Fitting a nanobody to a Rhodobacterales toxin

A surface that mixes oily and charged side chains poses an awkward chemical problem: covering the oily ones releases water favorably, but stripping water from the charges beside them costs energy. The target here, a toxin from Rhodobacterales (possibly one domain of it), presented such a site, largely helical, with acidic residues scattered among aromatic and aliphatic ones.

Target sequence: MADPRWVIRPAARADLAAIWRYGLETWGEAQADAYADSLFALFDLLADFPEMARERSEFTPPVRIHPSGAHLVIYRLEQGCPDILRILHARQDLTAYLSE

Starting nanobody: EVQLVESGGGLVQAGGSLRLSCAASGFTVRNTLIGWYRQAPGKQRVVVASILSEDLTAYSNSVKGRFTISRDNAKNTVYLQMNSLKPEDTAVYYCAKRPSDWREWFRQGGPYWGQGTQVTVSS

A model of the two together, with the target as the first chain:
């Protein structure tokens, strides 16, 4: 029971940092913090309901995608635990970002 | 001090209904992830339902269509409406709060739990 409820990959951590910095510069710290709070709350929700977003087999490997504000949280399950791969703006070309 | 107090449990016949309440203090339930969990005798505590906003709720498959999670921000209270109850719903029901801000996630590892309320469904 010592395993984390969710994990975040380096690319997604960089995505989160960029999102927060953009919000800080555009709307200020309070709104940037509130947006980040909503993302972390979603990670906790996904840990409780990891299959709430369907698996998208059109991507290789398949991923699960859940919206959060203007962004999409891209994850897969590792032994039932959400592994957060990317946090991308809803208008981005997901294929370009999810190719390995 | 964060506190969560469950109430509304009891004994009910199969097919009946109960409404559980989770009264919160020390934080506001608005925009806070609150979940209902249950623990049957000899089993692990498992998630039943969670609410982050009116438009973002989730349910375990065993309760979908029968249970509804909701909140009243003015009363700082989260509810679980339980309909069409079955004997397998018999458990102690707990509400729990996750961290409210991203800095808290780095300081707090786990949720804040209430003390629980017993629900017993007889056949």
């Amino acid at each position: 029971m010592a395993d984390p409820r969710w994990v975040i990959r380096p690319a997604a951590r960089a995505d989160l940092a960029a999102i927060w910095r953009y919000g800080l510069e555009t709307w200020g710290e309070a709104q940037a913090d509130a947006y980040a709070d909503s993302l972390f709350a979603l990670f906790d929700l996904l840990a409780d309901f990891p299959e709430m977003a369907r698996e998208r087999s059109e991507f290789t490997p398949p991923v699960r995608i859940h919206p959060s504000g203007a962004h999409l949280v891209i994850y897969r399950l590792e032994q039932g635990c959400p592994d957060i791969l990317r946090i991308l703006h809803a208008r981005q070309d997901l294929t370009a970002y999810l190719s390995e | 001090e964060v506190q969560l107090v469950e109430s509304g449990g009891g004994l009910v016949q199969a097919g009946g209904s109960l409404r559980l309440s989770c009264a919160a203090s020390g934080f506001t339930v608005r925009n806070t992830l609150i979940g209902w969990y249950r623990q049957a005798p000899g089993k692990q505590r498992v998630v039943v339902a969670s609410i982050l906003s009116e438009d973002l709720t989730a349910y375990s498959n065993s309760v979908k269509g029968r249970f509804t999670i909701s909140r009243d921000n003015a009363k700082n209270t989260v509810y679980l409406q339980m309909n069409s109850l079955k004997p397998e719903d018999t458990a102690v029901y707990y509400c729990a709060k996750r961290p409210s801000d991203w800095r808290e996630w780095f300081r707090q590892g786990g949720p804040y739990w209430g003390q629980g309320t017993q629900v017993t469904v007889s056949s």

Residues are numbered sequentially along each chain, not by an antibody scheme, and every mutation was in the binder. All structures and effects on binding came from computation rather than experiment.

In the starting model, the binder's third complementarity-determining loop, CDR3, laid Trp102, Trp105 and Phe106 against target Phe40. Leu33 of CDR1 and Leu52 of CDR2 met the same helix, while framework residues Tyr37 and Val47 reached target Asp48.

The first trial made p.Arg98Trp in CDR3, and the model output was improved binding to the target. The arginine had formed a salt bridge with target Asp48, but had also held its positive charge close to target Arg5. Tryptophan gave up the bridge and kept the packing against target Arg5 and Asp44. A broad, neutral ring plausibly suited this patch of mixed charges by covering it without repulsion. Elsewhere, binder Leu56 gained contact with target His66, and binder Trp105 left target Ala41. This variant became the current lead.

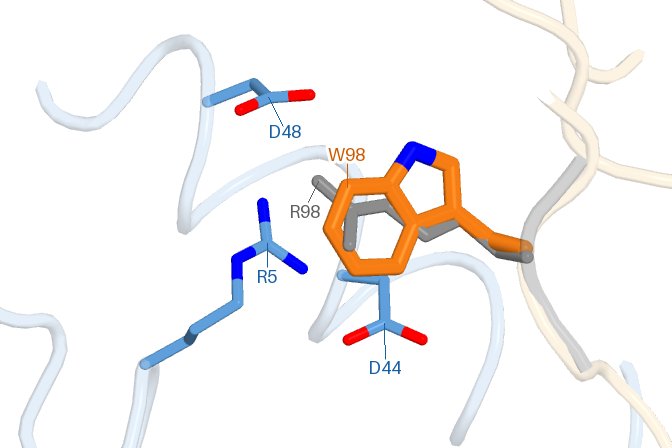
The p.Arg98Trp mutation, with the old side chain in gray, the new one in orange, and target Arg5, Asp44 and Asp48 in blue. Only one of the repeated predictions is pictured each time, with dashes for its possible hydrogen bonds; the text counts only contacts that most of the models share.

With p.Leu33Ile, p.Leu56Tyr, p.Tyr59Val and p.Trp105Phe, the binder was expected to bind far less tightly than the current lead, which was kept. In the lead, binder Leu33 and Leu56 both rested on target Leu45, binder Tyr59 grazed target Phe49, and binder Trp105 lay against target Trp6 and Phe40. The variant could not be placed reliably, so its contacts were unknown. A smaller ring at 105 or altered shapes around target Leu45 might have spoiled the fit.

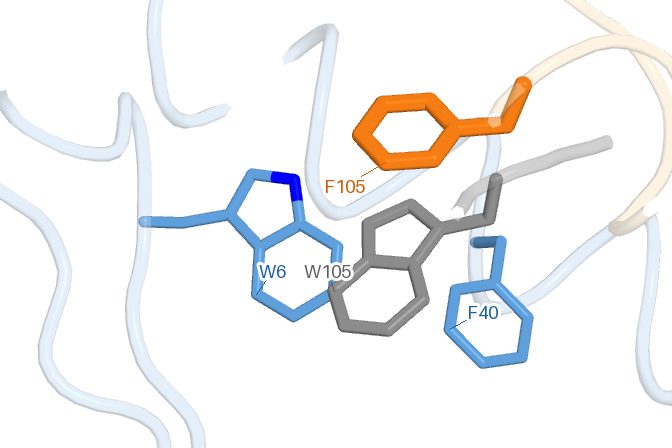
The p.Trp105Phe mutation, overlaid on the earlier pose, with target Trp6 and Phe40.

The binder bearing p.Ala58Met, p.Trp98Glu and p.Trp102Asp underperformed the current lead by a wide predicted margin and was dropped. Binder Ala58 had touched target Phe49, while binder Trp102 had packed against target Asp33, Ala36 and Phe40 and hydrogen-bonded to Asp33. No dependable pose emerged. Replacing the tryptophans with carboxylates probably removed packing surface while bringing negative charge toward an already acidic helix.

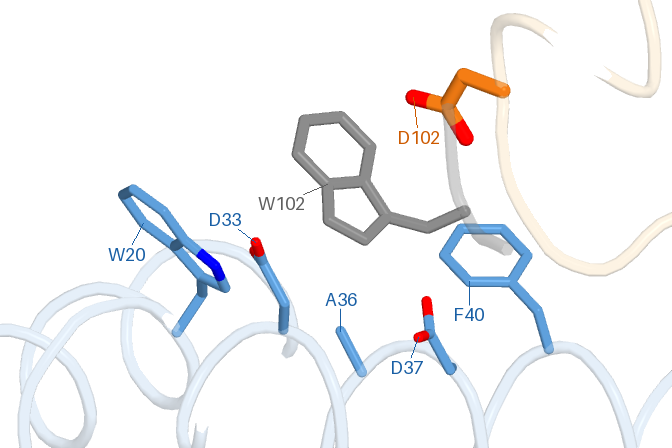
The p.Trp102Asp mutation, overlaid on the earlier pose, with target Trp20, Asp33, Ala36, Asp37 and Phe40.

Relative to the current lead, p.Leu33Phe, p.Leu52Arg and p.Arg103Gln made the modelled interaction much weaker, and none was retained. Binder Leu33 had fitted against target Asp44 and Leu45, binder Leu52 had covered target Ala41, and binder Arg103 had formed salt bridges with target Glu29 and Asp33. The new arrangement was too uncertain to read, leaving crowding, a buried charge and lost ion pairs all as possible causes.

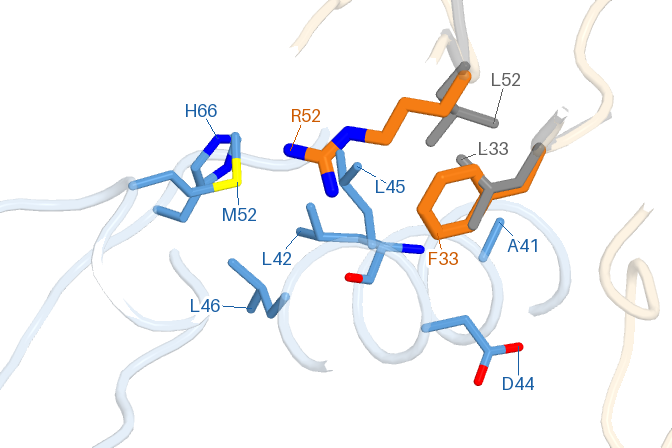
The p.Leu33Phe and p.Leu52Arg mutations, overlaid on the earlier pose, with target residues including Ala41, Leu42, Asp44 and Leu45.

What p.Ser50Arg, p.Tyr59Arg, p.Trp98Tyr and p.Trp105Arg did, basically, was reduce predicted binding sharply, so the lead stood. Binder Ser50 and, marginally, Tyr59 had met target Phe49, and binder Trp105 had also faced aromatic partners. Although the variant's contacts could not be trusted, arginines in these places would presumably lose water without finding a countercharge. The effect of the smaller ring at 98 could not be separated from theirs.

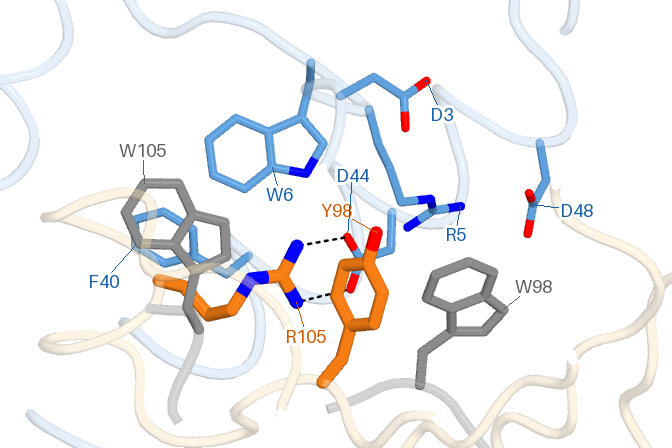
The p.Trp105Arg and p.Trp98Tyr mutations, with target residues including Arg5, Trp6, Phe40 and Asp44.

For p.Leu33Thr, p.Leu52Asp and p.Ser100Gly, the model output was severely impaired binding, and the set was discarded. The binder's leucines had covered target Ala41, Asp44 and Leu45, whereas its Ser100 had only brushed target Asp37. No convincing complex was found. Shorter, more polar side chains were likely poor substitutes over the nonpolar part of this helix, and glycine may have loosened CDR3.

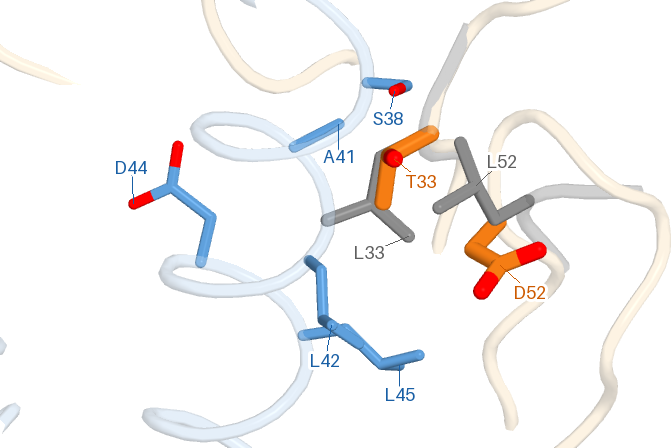
The p.Leu33Thr and p.Leu52Asp mutations, overlaid on the earlier pose, with target Ser38, Ala41, Leu42, Asp44 and Leu45.

With p.Thr28Ala, p.Arg30Ser, p.Leu56Thr and p.Asp101Ser, the binder was expected to bind about as tightly as before. Binder positions 28 and 30 had no persistent target contact in either form. Threonine at 56 only skimmed target Leu45, where leucine had packed against both Leu45 and His66. Serine at 101 removed a negative charge near target Asp37, and binder Leu52 picked up target Leu42. Small gains and losses may have cancelled, and the current lead remained.

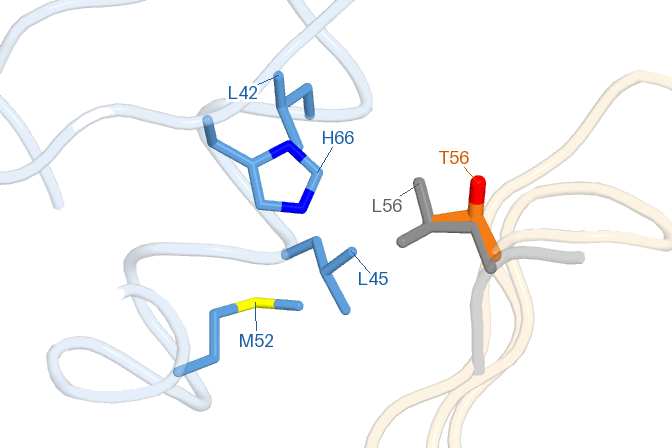
The p.Leu56Thr mutation, with target Leu42, Leu45, Met52 and His66.

The binder bearing p.Leu33Met, p.Trp98Gly and p.Trp102Lys fell far short of the current lead in the prediction and was set aside. It lacked the ring that had covered target Arg5 and Asp44, as well as the one against target Ala36 and Phe40. Its placement was unreliable, but neither glycine nor a flexible, charged lysine seemed likely to replace those flat surfaces. The methionine's contribution remained unknown.

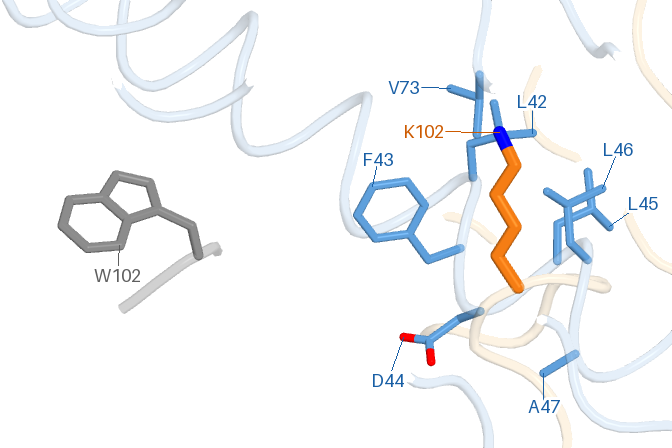
The p.Trp102Lys mutation, overlaid on the earlier pose, with target residues including Leu42, Phe43, Asp44 and Leu45.

Relative to the current lead, p.Arg103Leu alone made the computed interaction much weaker. The salt bridges to target Glu29 and Asp33 disappeared, and leucine found no lasting contact in their place. Neighboring binder Trp102 also lost its hydrogen bond and packing with target Asp33. Binder Asp101 no longer sat near the like charge of target Asp37, but that evidently did not compensate. This single change suggested that arginine both anchored the loop to the acidic patch and positioned its neighbor. Arg103 stayed.

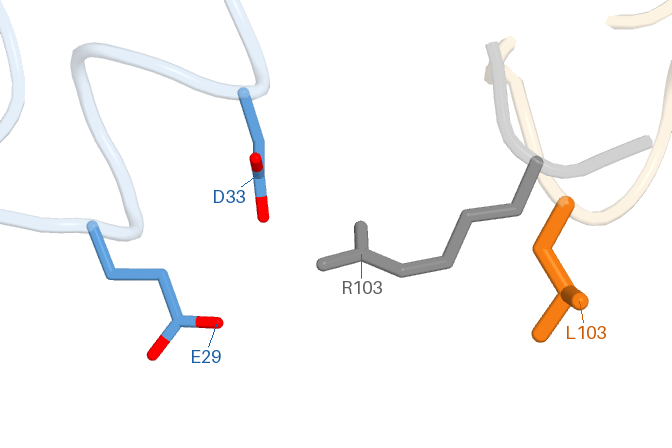
The p.Arg103Leu mutation, with target Glu29 and Asp33.

What p.Leu56Asn, p.Trp98Arg and p.Asp101Arg did was greatly reduce predicted binding, leaving the lead unchanged. Arginine at 101 might have paired with target Asp37, but no credible pose was available to show it. The same set removed the leucine that had met target Leu45 and His66 and restored a positive charge at the position facing target Arg5. Any of these changes could have contributed.

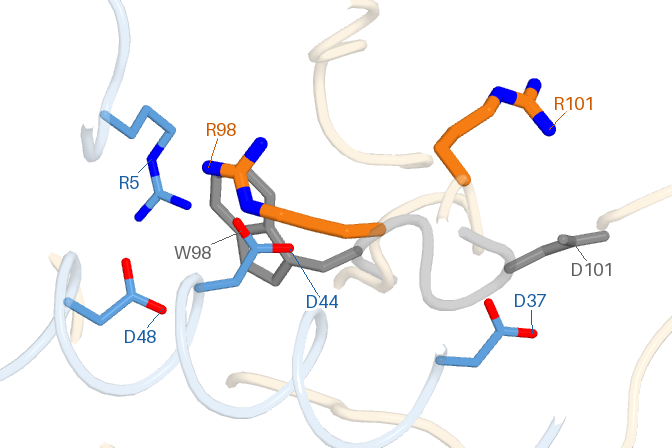
The p.Trp98Arg and p.Asp101Arg mutations, with target Arg5, Asp37, Asp44 and Asp48.

The model output for p.Leu56Pro, p.Trp102Leu and p.Arg103Asn was heavily impaired binding, and the variant went no further. Its binding geometry was unresolved. Leucine could not supply the tryptophan's hydrogen bond to target Asp33, asparagine could not reproduce the arginine's salt bridges, and proline might have distorted CDR2. The result was consistent with the earlier loss of binder Arg103 alone.

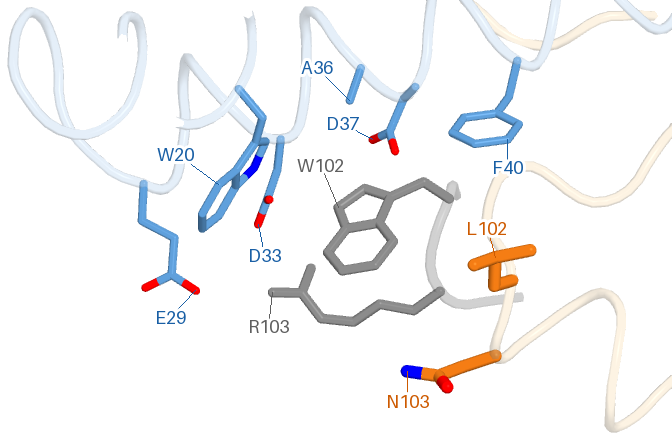
The p.Trp102Leu and p.Arg103Asn mutations, overlaid on the earlier pose, with target residues including Glu29, Asp33, Ala36 and Phe40.

With p.Asp55Gly, the binder was expected to bind roughly as tightly as the current lead. Neither residue at this CDR2 position engaged the target consistently, which probably explained the tolerance. Binder Trp102 gained packing against target Asp37 without evident benefit, and the lead was not replaced.

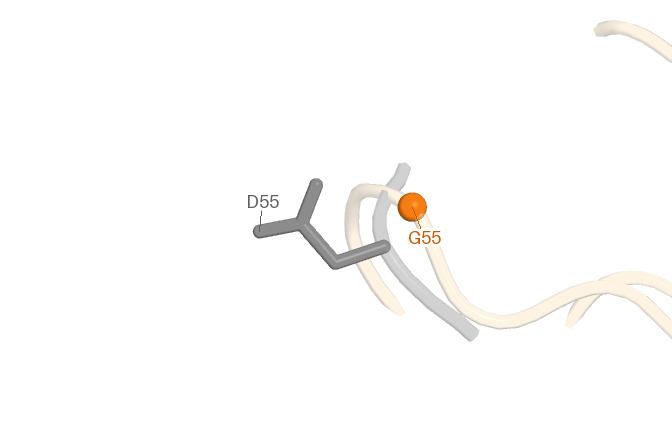
The p.Asp55Gly mutation, with no target residue near enough to be drawn.

The binder bearing p.Ile34Val, p.Leu56Thr, p.Asp101Ser and p.Gly109Pro outperformed the current lead in the prediction and took its place. Binder Thr56 only grazed target Leu45 and His66, and binder Ser101 again removed the like charge near target Asp37. Binder Leu52 gained target Leu42, and binder Ala58 gained target Met52. Because the changes at 56 and 101 had earlier appeared in a neutral set, Val34 or Pro109 may have helped by shaping the binder's loops. Neither position had a stable target contact before or after, however, and neither was tested alone.

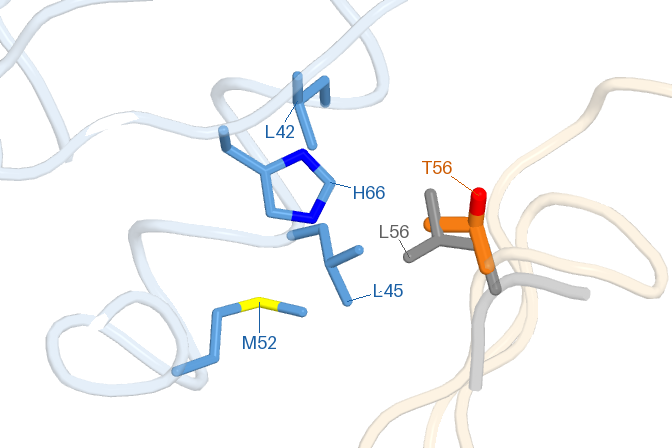
The p.Leu56Thr mutation, shown with target Leu42, Leu45, Met52 and His66.

Relative to this new lead, p.Asn31Glu, p.Asp55Gly, p.Trp98Arg and p.Phe106Tyr made the modelled interaction weaker and were not adopted. Binder positions 31 and 55 remained without steady partners, and tyrosine at 106 met target Phe40 as phenylalanine had. Binder Arg98 recovered its salt bridge to target Asp48 along with its closeness to target Arg5. Given the first trial, that reversal was the likeliest cause.

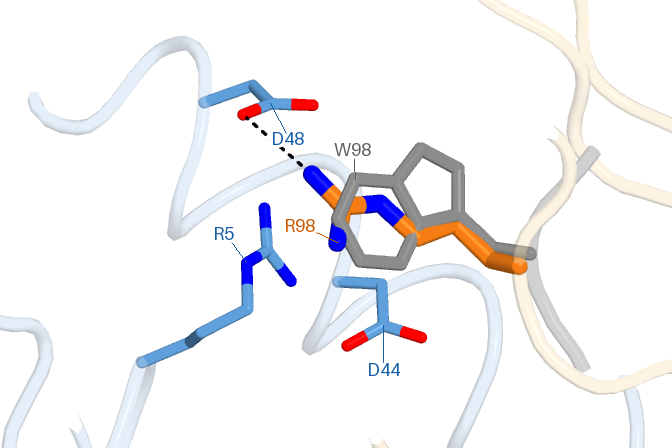
The p.Trp98Arg mutation, with target Arg5, Asp44 and Asp48.

What p.Leu52Gln, p.Thr57Gln, p.Ala58Leu and p.Tyr59Phe did, in essence, was cut predicted binding steeply, so the current lead was kept. Binder Leu52 had packed against target Ala41 and Leu42, whereas glutamine hardly reached Ala41 and Leu45. Binder position 57 lost a faint contact with target Met52, and position 59 still only brushed target Phe49. The larger leucine at 58 added target Leu45 to its partners, yet this did not rescue the design, perhaps because the hydrophobic fit at 52 mattered more.

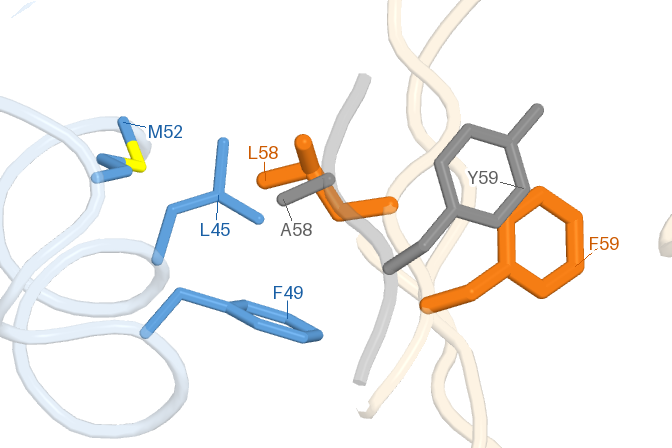
The p.Ala58Leu and p.Tyr59Phe mutations, with target Leu45, Phe49 and Met52.

For p.Glu54Asp, p.Asp55Gly and p.Glu104Tyr, the model output was improved binding, and all were carried forward. None of these positions held a lasting target contact before or after, so direct contacts did not explain the gain. Elsewhere, binder Ser100 now packed against target Ala41 and hydrogen-bonded to target Asp44, binder Trp102 reached target Trp20, and binder Phe106 left target Phe40. Shedding negative charge may have eased the approach to the acidic helix, or CDR3 may have settled differently.

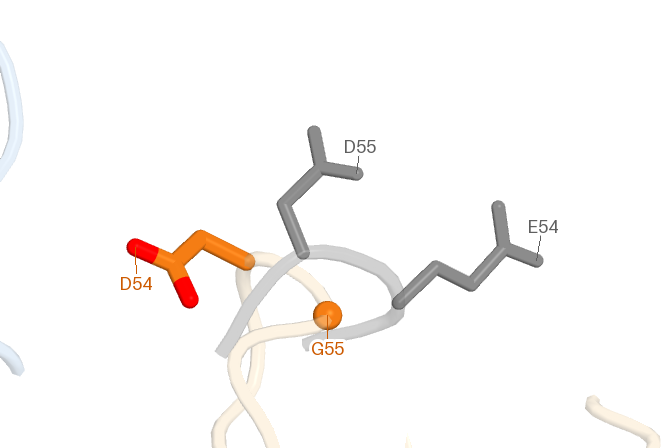
The p.Glu54Asp and p.Asp55Gly mutations, with the old binder overlaid on the new pose and no target residue near enough to be drawn.

That variant was the best overall, with far better predicted binding than the start and a confidently modelled interface. It carried p.Ile34Val, p.Glu54Asp, p.Asp55Gly, p.Leu56Thr, p.Arg98Trp, p.Asp101Ser, p.Glu104Tyr and p.Gly109Pro.

Final nanobody: EVQLVESGGGLVQAGGSLRLSCAASGFTVRNTLVGWYRQAPGKQRVVVASILSDGTTAYSNSVKGRFTISRDNAKNTVYLQMNSLKPEDTAVYYCAKWPSSWRYWFRQPGPYWGQGTQVTVSS

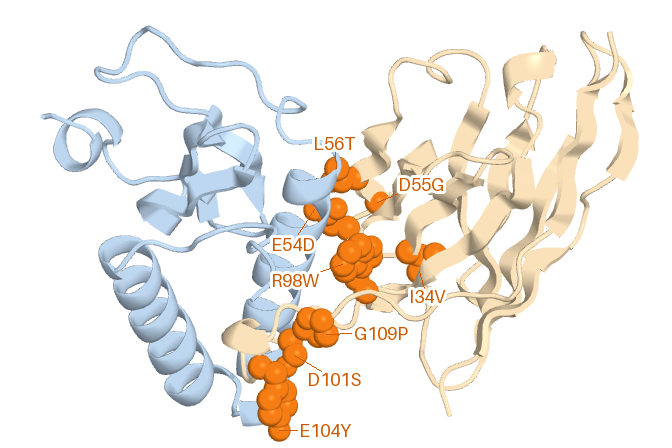
The whole final complex, with the target in pale blue, the binder in pale orange, and side chains that differ from the start as orange spheres.

The predictions favored a binder whose CDR3 combined large aromatic rings with a well-placed positive charge. Binder Trp98 lay over target Arg5 and Asp44, Trp102 against target Trp20, Asp33, Ala36 and Phe40, and Trp105 against target Trp6, Ile8, Arg13 and Phe40, while Arg103 paired with target Glu29 and Asp33. Aliphatic side chains at binder positions 33, 52 and 58 covered target Ala41, Leu42, Leu45 and Phe49. Neutral polar groups supplied hydrogen bonds, from binder Tyr37 to target Asp48, Ser100 to target Asp44, and Gln108 to the backbone of target Arg5 and Trp6.

The evidence was cleanest for binder Trp98 and Arg103, each isolated by a single mutation; the other preferences rested on grouped changes or modelled contacts. The predictions argued against placing a positive charge beside target Arg5, removing the one at binder position 103, or putting charged or small polar residues in place of the binder's interface tryptophans, Leu33 or Leu52. They left more freedom at the margins, where the favored designs carried fewer acidic side chains.